Side-chain replacements in a minibinder against a Streptomyces phosphotransferase

A loop tryptophan, lying near two phenylalanines and a glutamate, was the most distinctive residue of the chosen site on the target, a Streptomyces phosphotransferase. All structures and binding effects described here were computed, and none was measured.

Target sequence: MAGVPGQDLLDAGHAAKVLASCGKLLRRIHDLTPPVPALGVHRADEVFVHGDFGPNNLLLDPDTSEVTAVVDWEFAHFGAPVEDLAWCEWIVRTHHPTHRDALDHFFRSYGNEAPPWPVRQAAMLARCEELRRFCERWEAGGRGAWQWRERAAATAVWQA

Starting binder sequence: MKLIEETNVSKYLSEEDGDTLNIKVRMYDDDDTGKIYIKIKIYIINKKGEKKDLGEKSFELKK

The predicted pose of the binder on its target:
């Protein structure tokens, strides 16, 4: 597959273009949602979500920053759009903090107003807790469960 | 058009009824068009193993 990992291009100084491309793509993914309530499989306010959305799961053209591939669909489901929006934001705030201000491009290119900060923060914390529980089931008291506790604690004190 | 990746996700719609919602995501590389196609197929399997197809959606990316 052609292209470079989105996180690498983001770190190489293309954060605004990368995050704009992420937002445009996420809008397209969420627009795949079947007609509501087509067959009773999701609520009217739910969309088709990737479930693990972020620059780390995208390949981009290094010249144009256009998305050329989307991978790791293992968490796809019907859910709130904020699940994907907030997780992409969480990845940037956690792993690319010097590019945090470029998140404006992500939300603008998605097209709707960003969900309110408390809603985004709650979605981040819910995902952190989900990952903590997964690690705890695999190895109780292990490094993975501890790491996600620390990540949740850090996330809980973030501000908009 | 060549299949390059397939992911299958299954989860219960209702644990009591045993029905599962199934999402199949397939990624295709098409050298003739220069595009990657992502196709999503959605279906329900009931506890008897009977499959109800809910449809297919797709979109393209330029590779």
């Amino acid at each position: 597959m052609a292209g470079v990992p989105g996180q690498d291009l983001l770190d190489a100084g293309h954060a605004a273009k990368v995050l704009a491309s992420c937002g445009k793509l996420l809008r397209r993914i969420h627009d795949l949602t079947p007609p509501v309530p087509a067959l009773g499989v999701h609520r009217a306010d739910e969309v088709f979500v990737h479930g693990d959305f972020g620059p780390n799961n995208l390949l981009l053209d290094p010249d144009t920053s256009e998305v050329t591939a989307v991978v790791d669909w293992e968490f796809a489901h019907f859910g709130a759009p904020v699940e994907d929006l907030a997780w992409c934001e969480w990845i940037v705030r956690t792993h690319h903090p010097t590019h945090r201000d470029a998140l404006d491009h992500f939300f603008r290119s998605y097209g709707n107003e960003a969900p309110p900060w408390p809603v985004r923060q709650a979605a981040m914390l819910a995902r952190c807790e989900e990952l903590r529980r997964f690690c705890e089931r695999w190895e109780a008291g292990g490094r993975g469960a501890w790491q996600w506790r620390e990540r949740a604690a850090a996330t809980a004190v973030w501000q908009a | 058009m060549k299949l390059i990746e397939e992911t299958n996700v299954s989860k219960y719609l209702s644990e009591e009824d045993g029905d599962t919602l199934n999402i199949k995501v397939r990624m295709y590389d098409d050298d003739d068009t220069g595009k990657i196609y992502i196709k999503i197929k959605i279906y329900i399997i009931n506890k008897k193993g009977e499959k109800k197809d809910l449809g297919e959606k797709s979109f393209e990316l330029k590779k």

The 63-residue minibinder presented four strands to the site. Its first strand ran past target W73 and E74, the second and third covered target W73, F48 and F78, and the fourth reached target R28, L32, T68 and A69. Each step changed the current lead, initially the starting design, and was compared with it.

Carrying I38->L, the binder was predicted to interact far more weakly than the current lead. In the third strand, isoleucine had touched target V70 and W73, whereas leucine reached only W73. A new salt bridge from binder K62 to target E66 did not compensate, suggesting that isoleucine's branching near the backbone suited this spot.

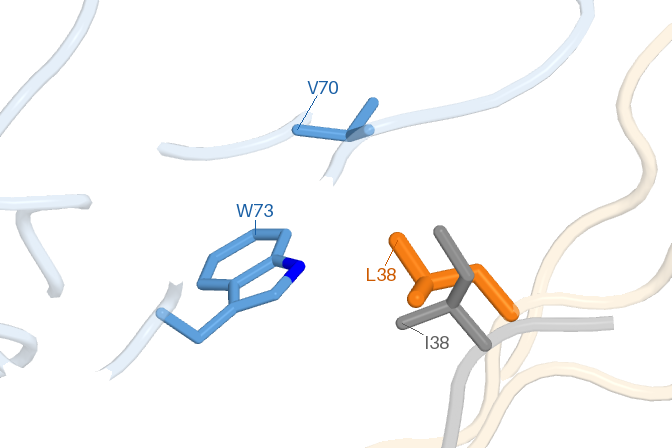
I38->L beside target V70 and W73, with the old side chain in gray, the new one in orange and target residues in blue. These views use one predicted model apiece and draw its polar contacts as dashes; only those that persist from model to model count as bonds in the text.

The T7->K variant was computed to bind much more weakly than the current lead. Threonine in the first strand had rested against target W73 and E74, but with lysine no reliable pose emerged. Its length may have been hard to accommodate, despite the nearby opposite charge.

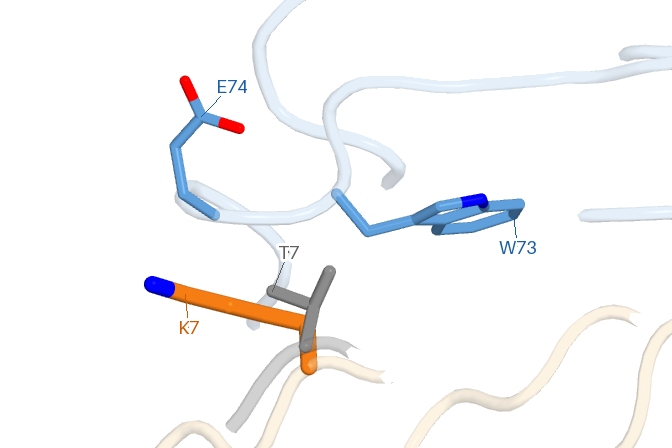
T7->K beside target W73 and E74.

With L54->F + L61->F, the target was expected to find an essentially unchanged partner. In the fourth strand, binder F61 added target L25, V67 and V70 to leucine's contacts with T68 and A69, while binder F54 kept target V41 but lost L39. Gains and losses may have cancelled, and the pair was not retained.

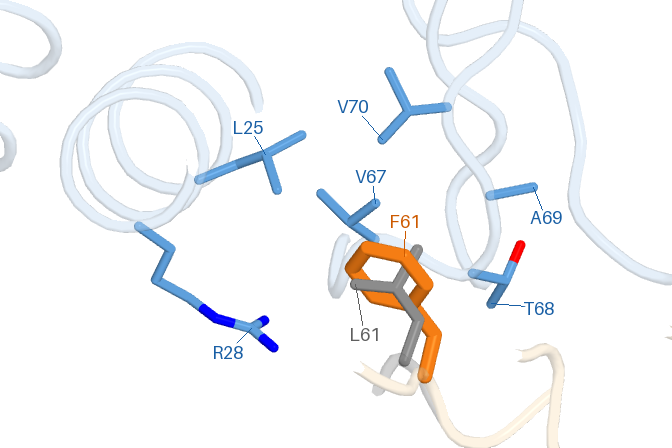
L61->F among target L25, R28 and V67 to V70.

I36->L + L54->Y gave a weaker modelled interaction than the current lead. Binder position 36 traded a marginal contact with target T68 for packing on A69. The tyrosine kept target L39 and V41 and added a hydrogen bond to the L39 backbone, so these contacts did not explain the decline.

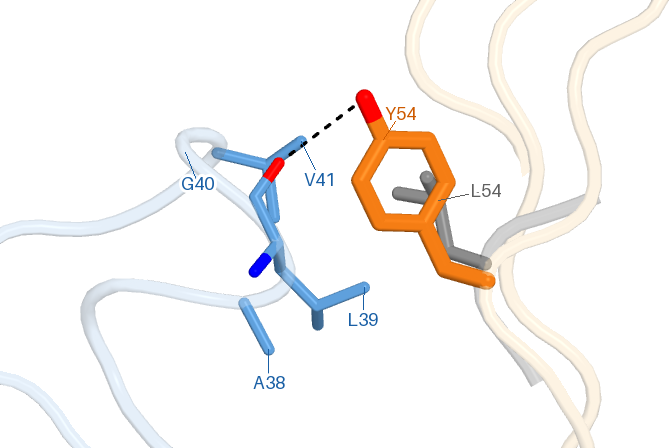
L54->Y beside target A38 to V41.

Set against the current lead, I40->F bound far more weakly in the prediction. Isoleucine in the third strand had lain against target F48, and the variant could not be placed with confidence. A rigid ring was probably too bulky there.

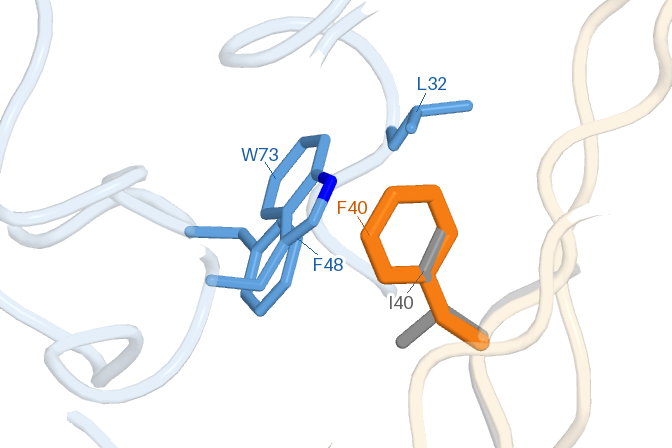
I40->F near target L32, F48 and W73.

E5->K + L61->Q was predicted to make the binder a much looser partner. Lysine removed a like-charge pairing with target D72, while glutamine put a polar amide where leucine had met target T68 and A69. No dependable pose remained, and the two effects could not be separated.

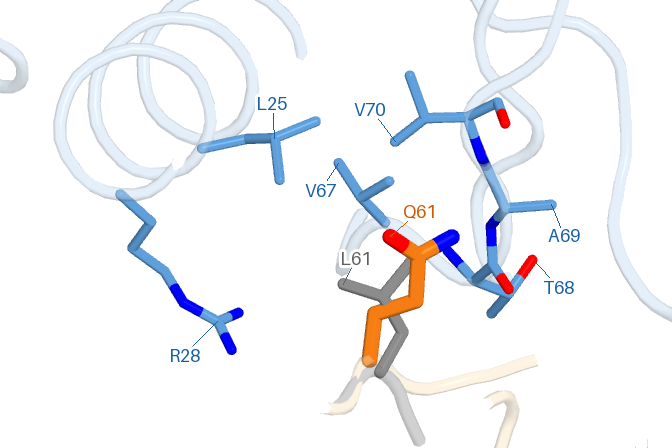
L61->Q near target L25, R28 and V67 to V70, with the variant laid onto the earlier pose.

Bearing E5->D + L61->M, the binder formed a weaker computed interaction than the current lead. The shorter aspartate drew back from target D72 and only grazed V71, and methionine added target V67 and V70. Binder I38, however, lost target W73, which may have outweighed these changes.

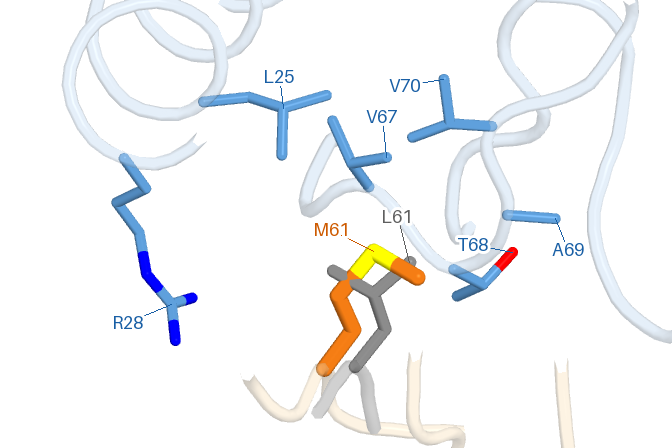
L61->M among target L25, R28 and V67 to V70.

For V9->W + I23->Y + I38->W, predicted binding fell far below that of the current lead. Three aromatic side chains replaced compact ones that had touched target E74, F48, and V70 with W73, respectively. No convincing complex formed, plausibly because of crowding.

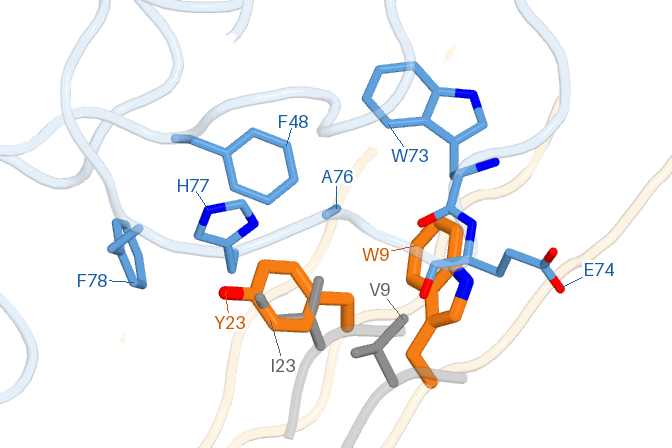
V9->W + I23->Y near target F48, W73, E74 and A76 to F78.

With M27->L + K57->V, the target was expected to find a much looser partner. Methionine in the second strand had contacted target M1, and lysine in the fourth had lain against target L32. The pose became uncertain, perhaps because the shorter, branched side chains lacked their reach.

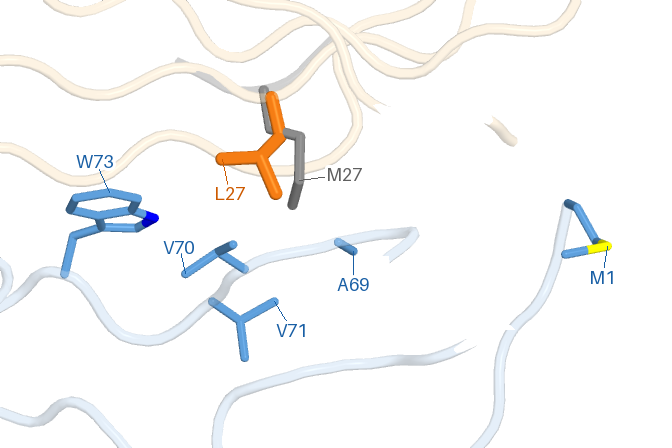
M27->L near target M1, A69 to V71 and W73.

M27->F + L61->M produced a far weaker modelled interaction than the current lead. The original residues had met target M1, T68 and A69, but the variant had no trustworthy placement. Methionine at binder position 61 had allowed a pose earlier, casting suspicion on the ring at 27 without proving it responsible.

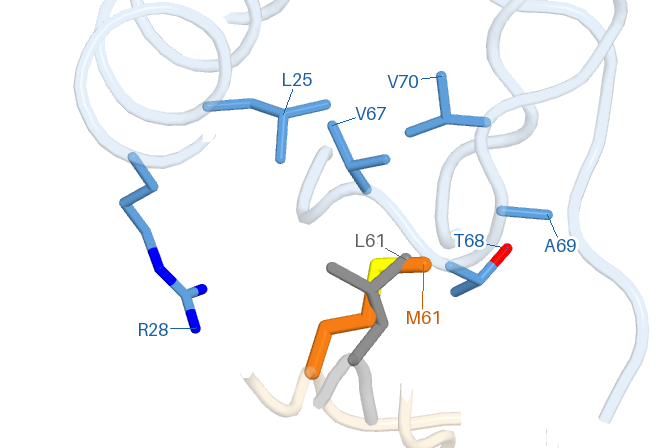
L61->M near target L25, R28 and V67 to V70.

The T7->S + V9->A variant was predicted to bind more tightly and became the current lead. Serine kept target W73 but released E74, while alanine touched both E74 and A76. Smaller side chains may have let the first strand settle closer to this loop. The gain came even though binder I38 lost target V70 and W73, and binder I42 largely lost target F78.

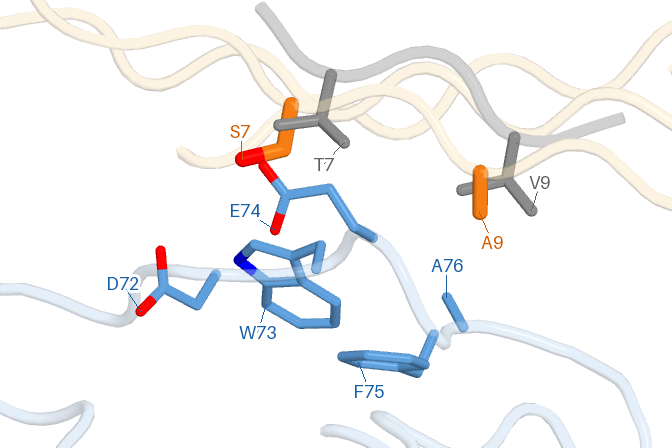
T7->S + V9->A along target D72 to A76.

A9->M alone was computed to make the binder a much looser partner. Alanine had fitted against target E74 and A76, whereas methionine left no credible pose. This supported the inference that the position had little spare room.

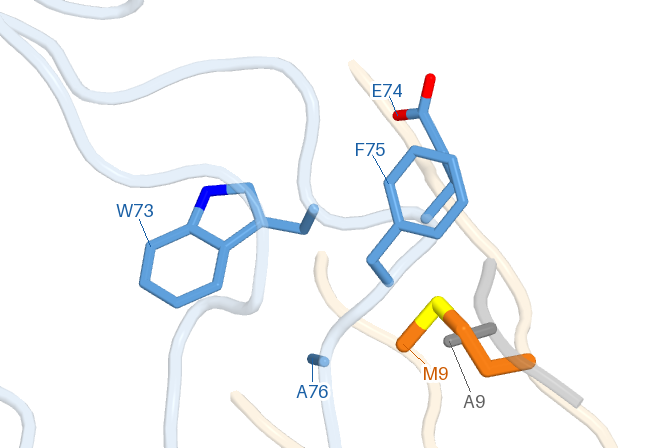
A9->M beside target W73 to A76.

Carrying S7->D + V25->R + L61->Q, the binder had a weaker predicted interaction than the current lead. It also docked differently. Binder positions 7 and 25 left target W73 for the vicinity of P34, and glutamine hydrogen-bonded to the backbone of target L39. Charged groups may have been unsuited to the tryptophan's surroundings.

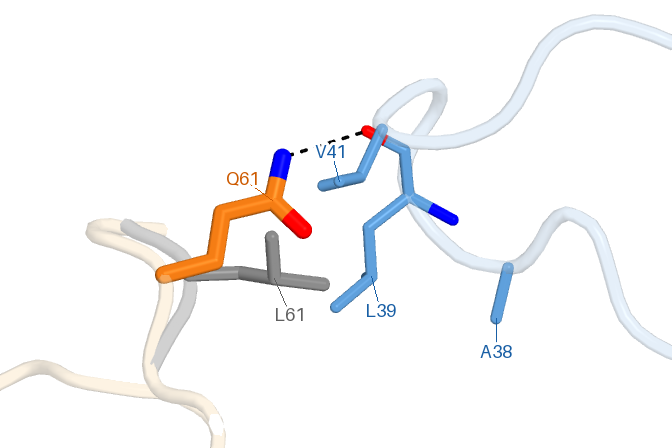
L61->Q near target A38, L39 and V41, with the old binder laid onto the new pose.

Compared with the current lead, D17->T bound more tightly in the model and was carried forward. Neither residue at this binder loop position touched the target consistently, so contacts did not account for the gain. An effect on loop shape or overall charge was possible.

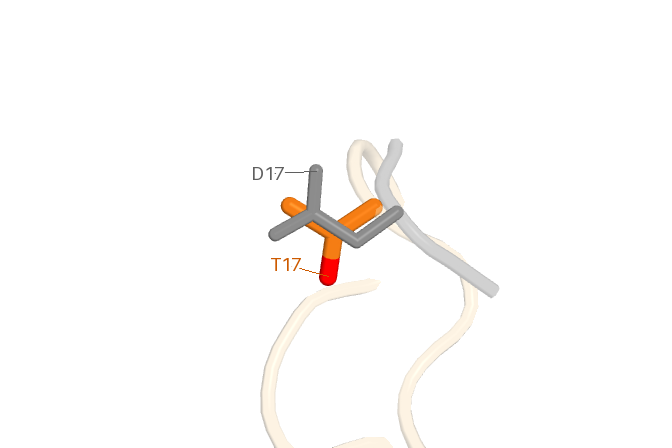
D17->T, with no target residue close enough to be drawn.

With A9->R + I42->F + L61->G, the target was expected to find a far looser partner. Arginine introduced bulk beside target E74 and A76, phenylalanine enlarged a residue near target P34 and F78, and glycine removed the side chain facing target T68 and A69. No pose was reliable, which matched earlier enlargements at position 9 but singled out no replacement.

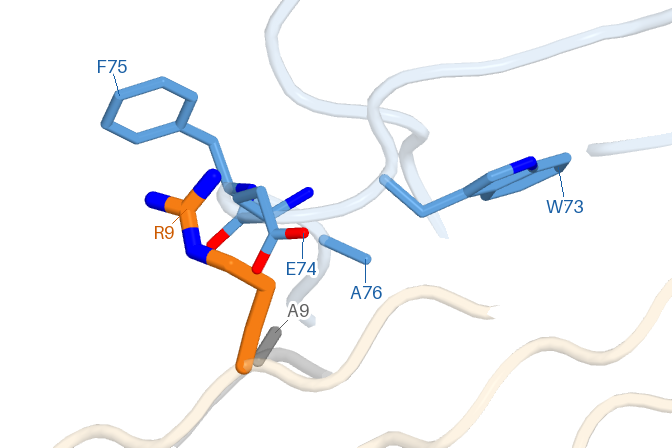
A9->R near target W73 to A76, with the variant laid onto the earlier pose.

K11->H + I23->V + V25->T gave a much weaker computed interaction than the current lead. Lysine had only brushed target H77, while isoleucine had covered target F48 and A76, and valine target W73. The variant found no settled placement, possibly because the second strand offered less nonpolar surface.

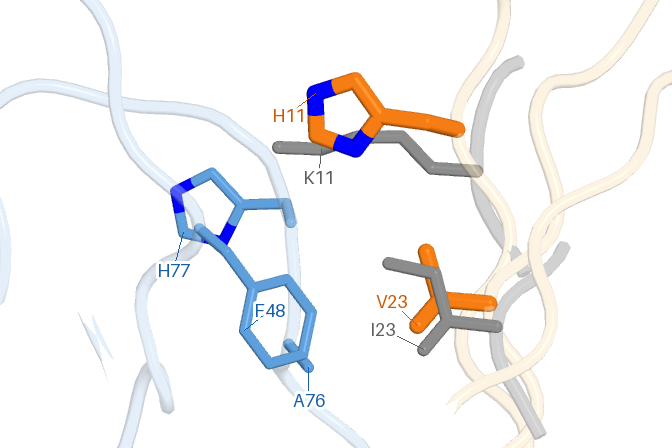
K11->H + I23->V near target F48, A76 and H77.

The K11->R + F59->L variant was predicted to bind more tightly and became the current lead. Arginine, whose broad charged head can engage several partners, packed on and hydrogen-bonded to target H77 and formed a salt bridge with target E130. Binder position 59 shifted from target L32 to R28, and binder I38 regained target V70 and W73. Neither replacement was tested alone.

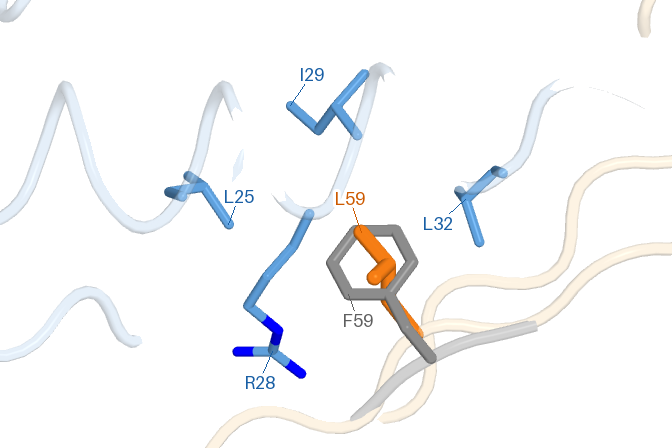
F59->L beside target L25, R28, I29 and L32.

M1->P + E5->D + I42->F was expected to make the binder a tighter partner, and the set was kept. Where isoleucine had scarcely reached target P34 and F78, phenylalanine packed against both and against F48. Aspartate eased away from target D72, binder position 1 still made no steady contact, and binder L21 lost target V41. The ring offered a plausible explanation, but both I42->F and E5->D had also appeared in weaker combinations.

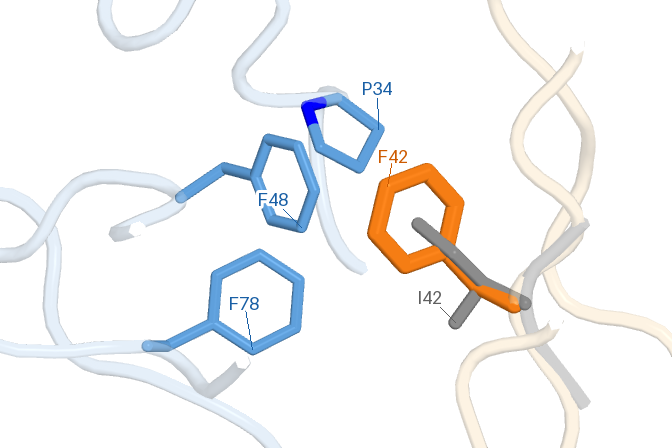
I42->F among target P34, F48 and F78.

That design was the best overall, combining M1->P + E5->D + T7->S + V9->A + K11->R + D17->T + I42->F + F59->L. It was predicted to bind far better than the starting design, with a confidently modelled interface.

Final binder sequence: PKLIDESNASRYLSEETGDTLNIKVRMYDDDDTGKIYIKIKFYIINKKGEKKDLGEKSLELKK

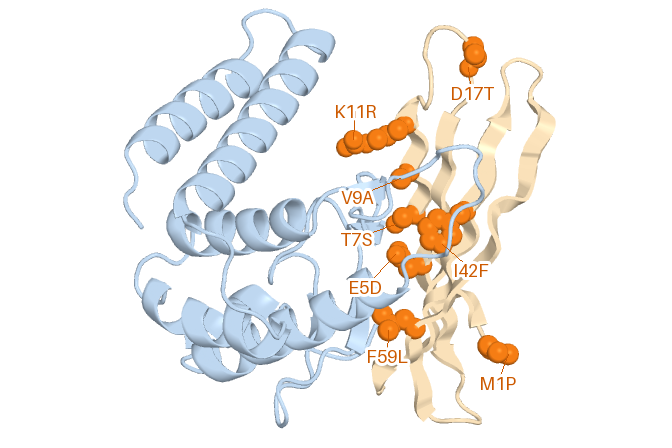
The final complex, with the target in pale blue, the binder in pale orange and side chains that differ from the start as orange spheres.

Overall, the predictions favored small residues where the first strand met the target's W73 to A76 loop. Binder S7 hydrogen-bonded to the W73 backbone and binder A9 fitted against E74 and A76, with binder R11 farther along pairing with target E130. At the center they favored branched nonpolar residues, with binder V25 and I38 on target W73 and binder I23 and I40 on target F48, plus a ring at binder position 42 between target P34, F48 and F78. At the edge, the preferred design kept binder M27, L59 and L61 against target M1, R28, T68 and A69, and a backbone hydrogen bond from binder E60 to target R28.

The predictions disfavored charge at binder position 7, long or bulky side chains at 9, leucine at 38 and phenylalanine at 40. Combinations that replaced M27, or put polar residues at 25 or 61, also fared worse, although those effects were never isolated.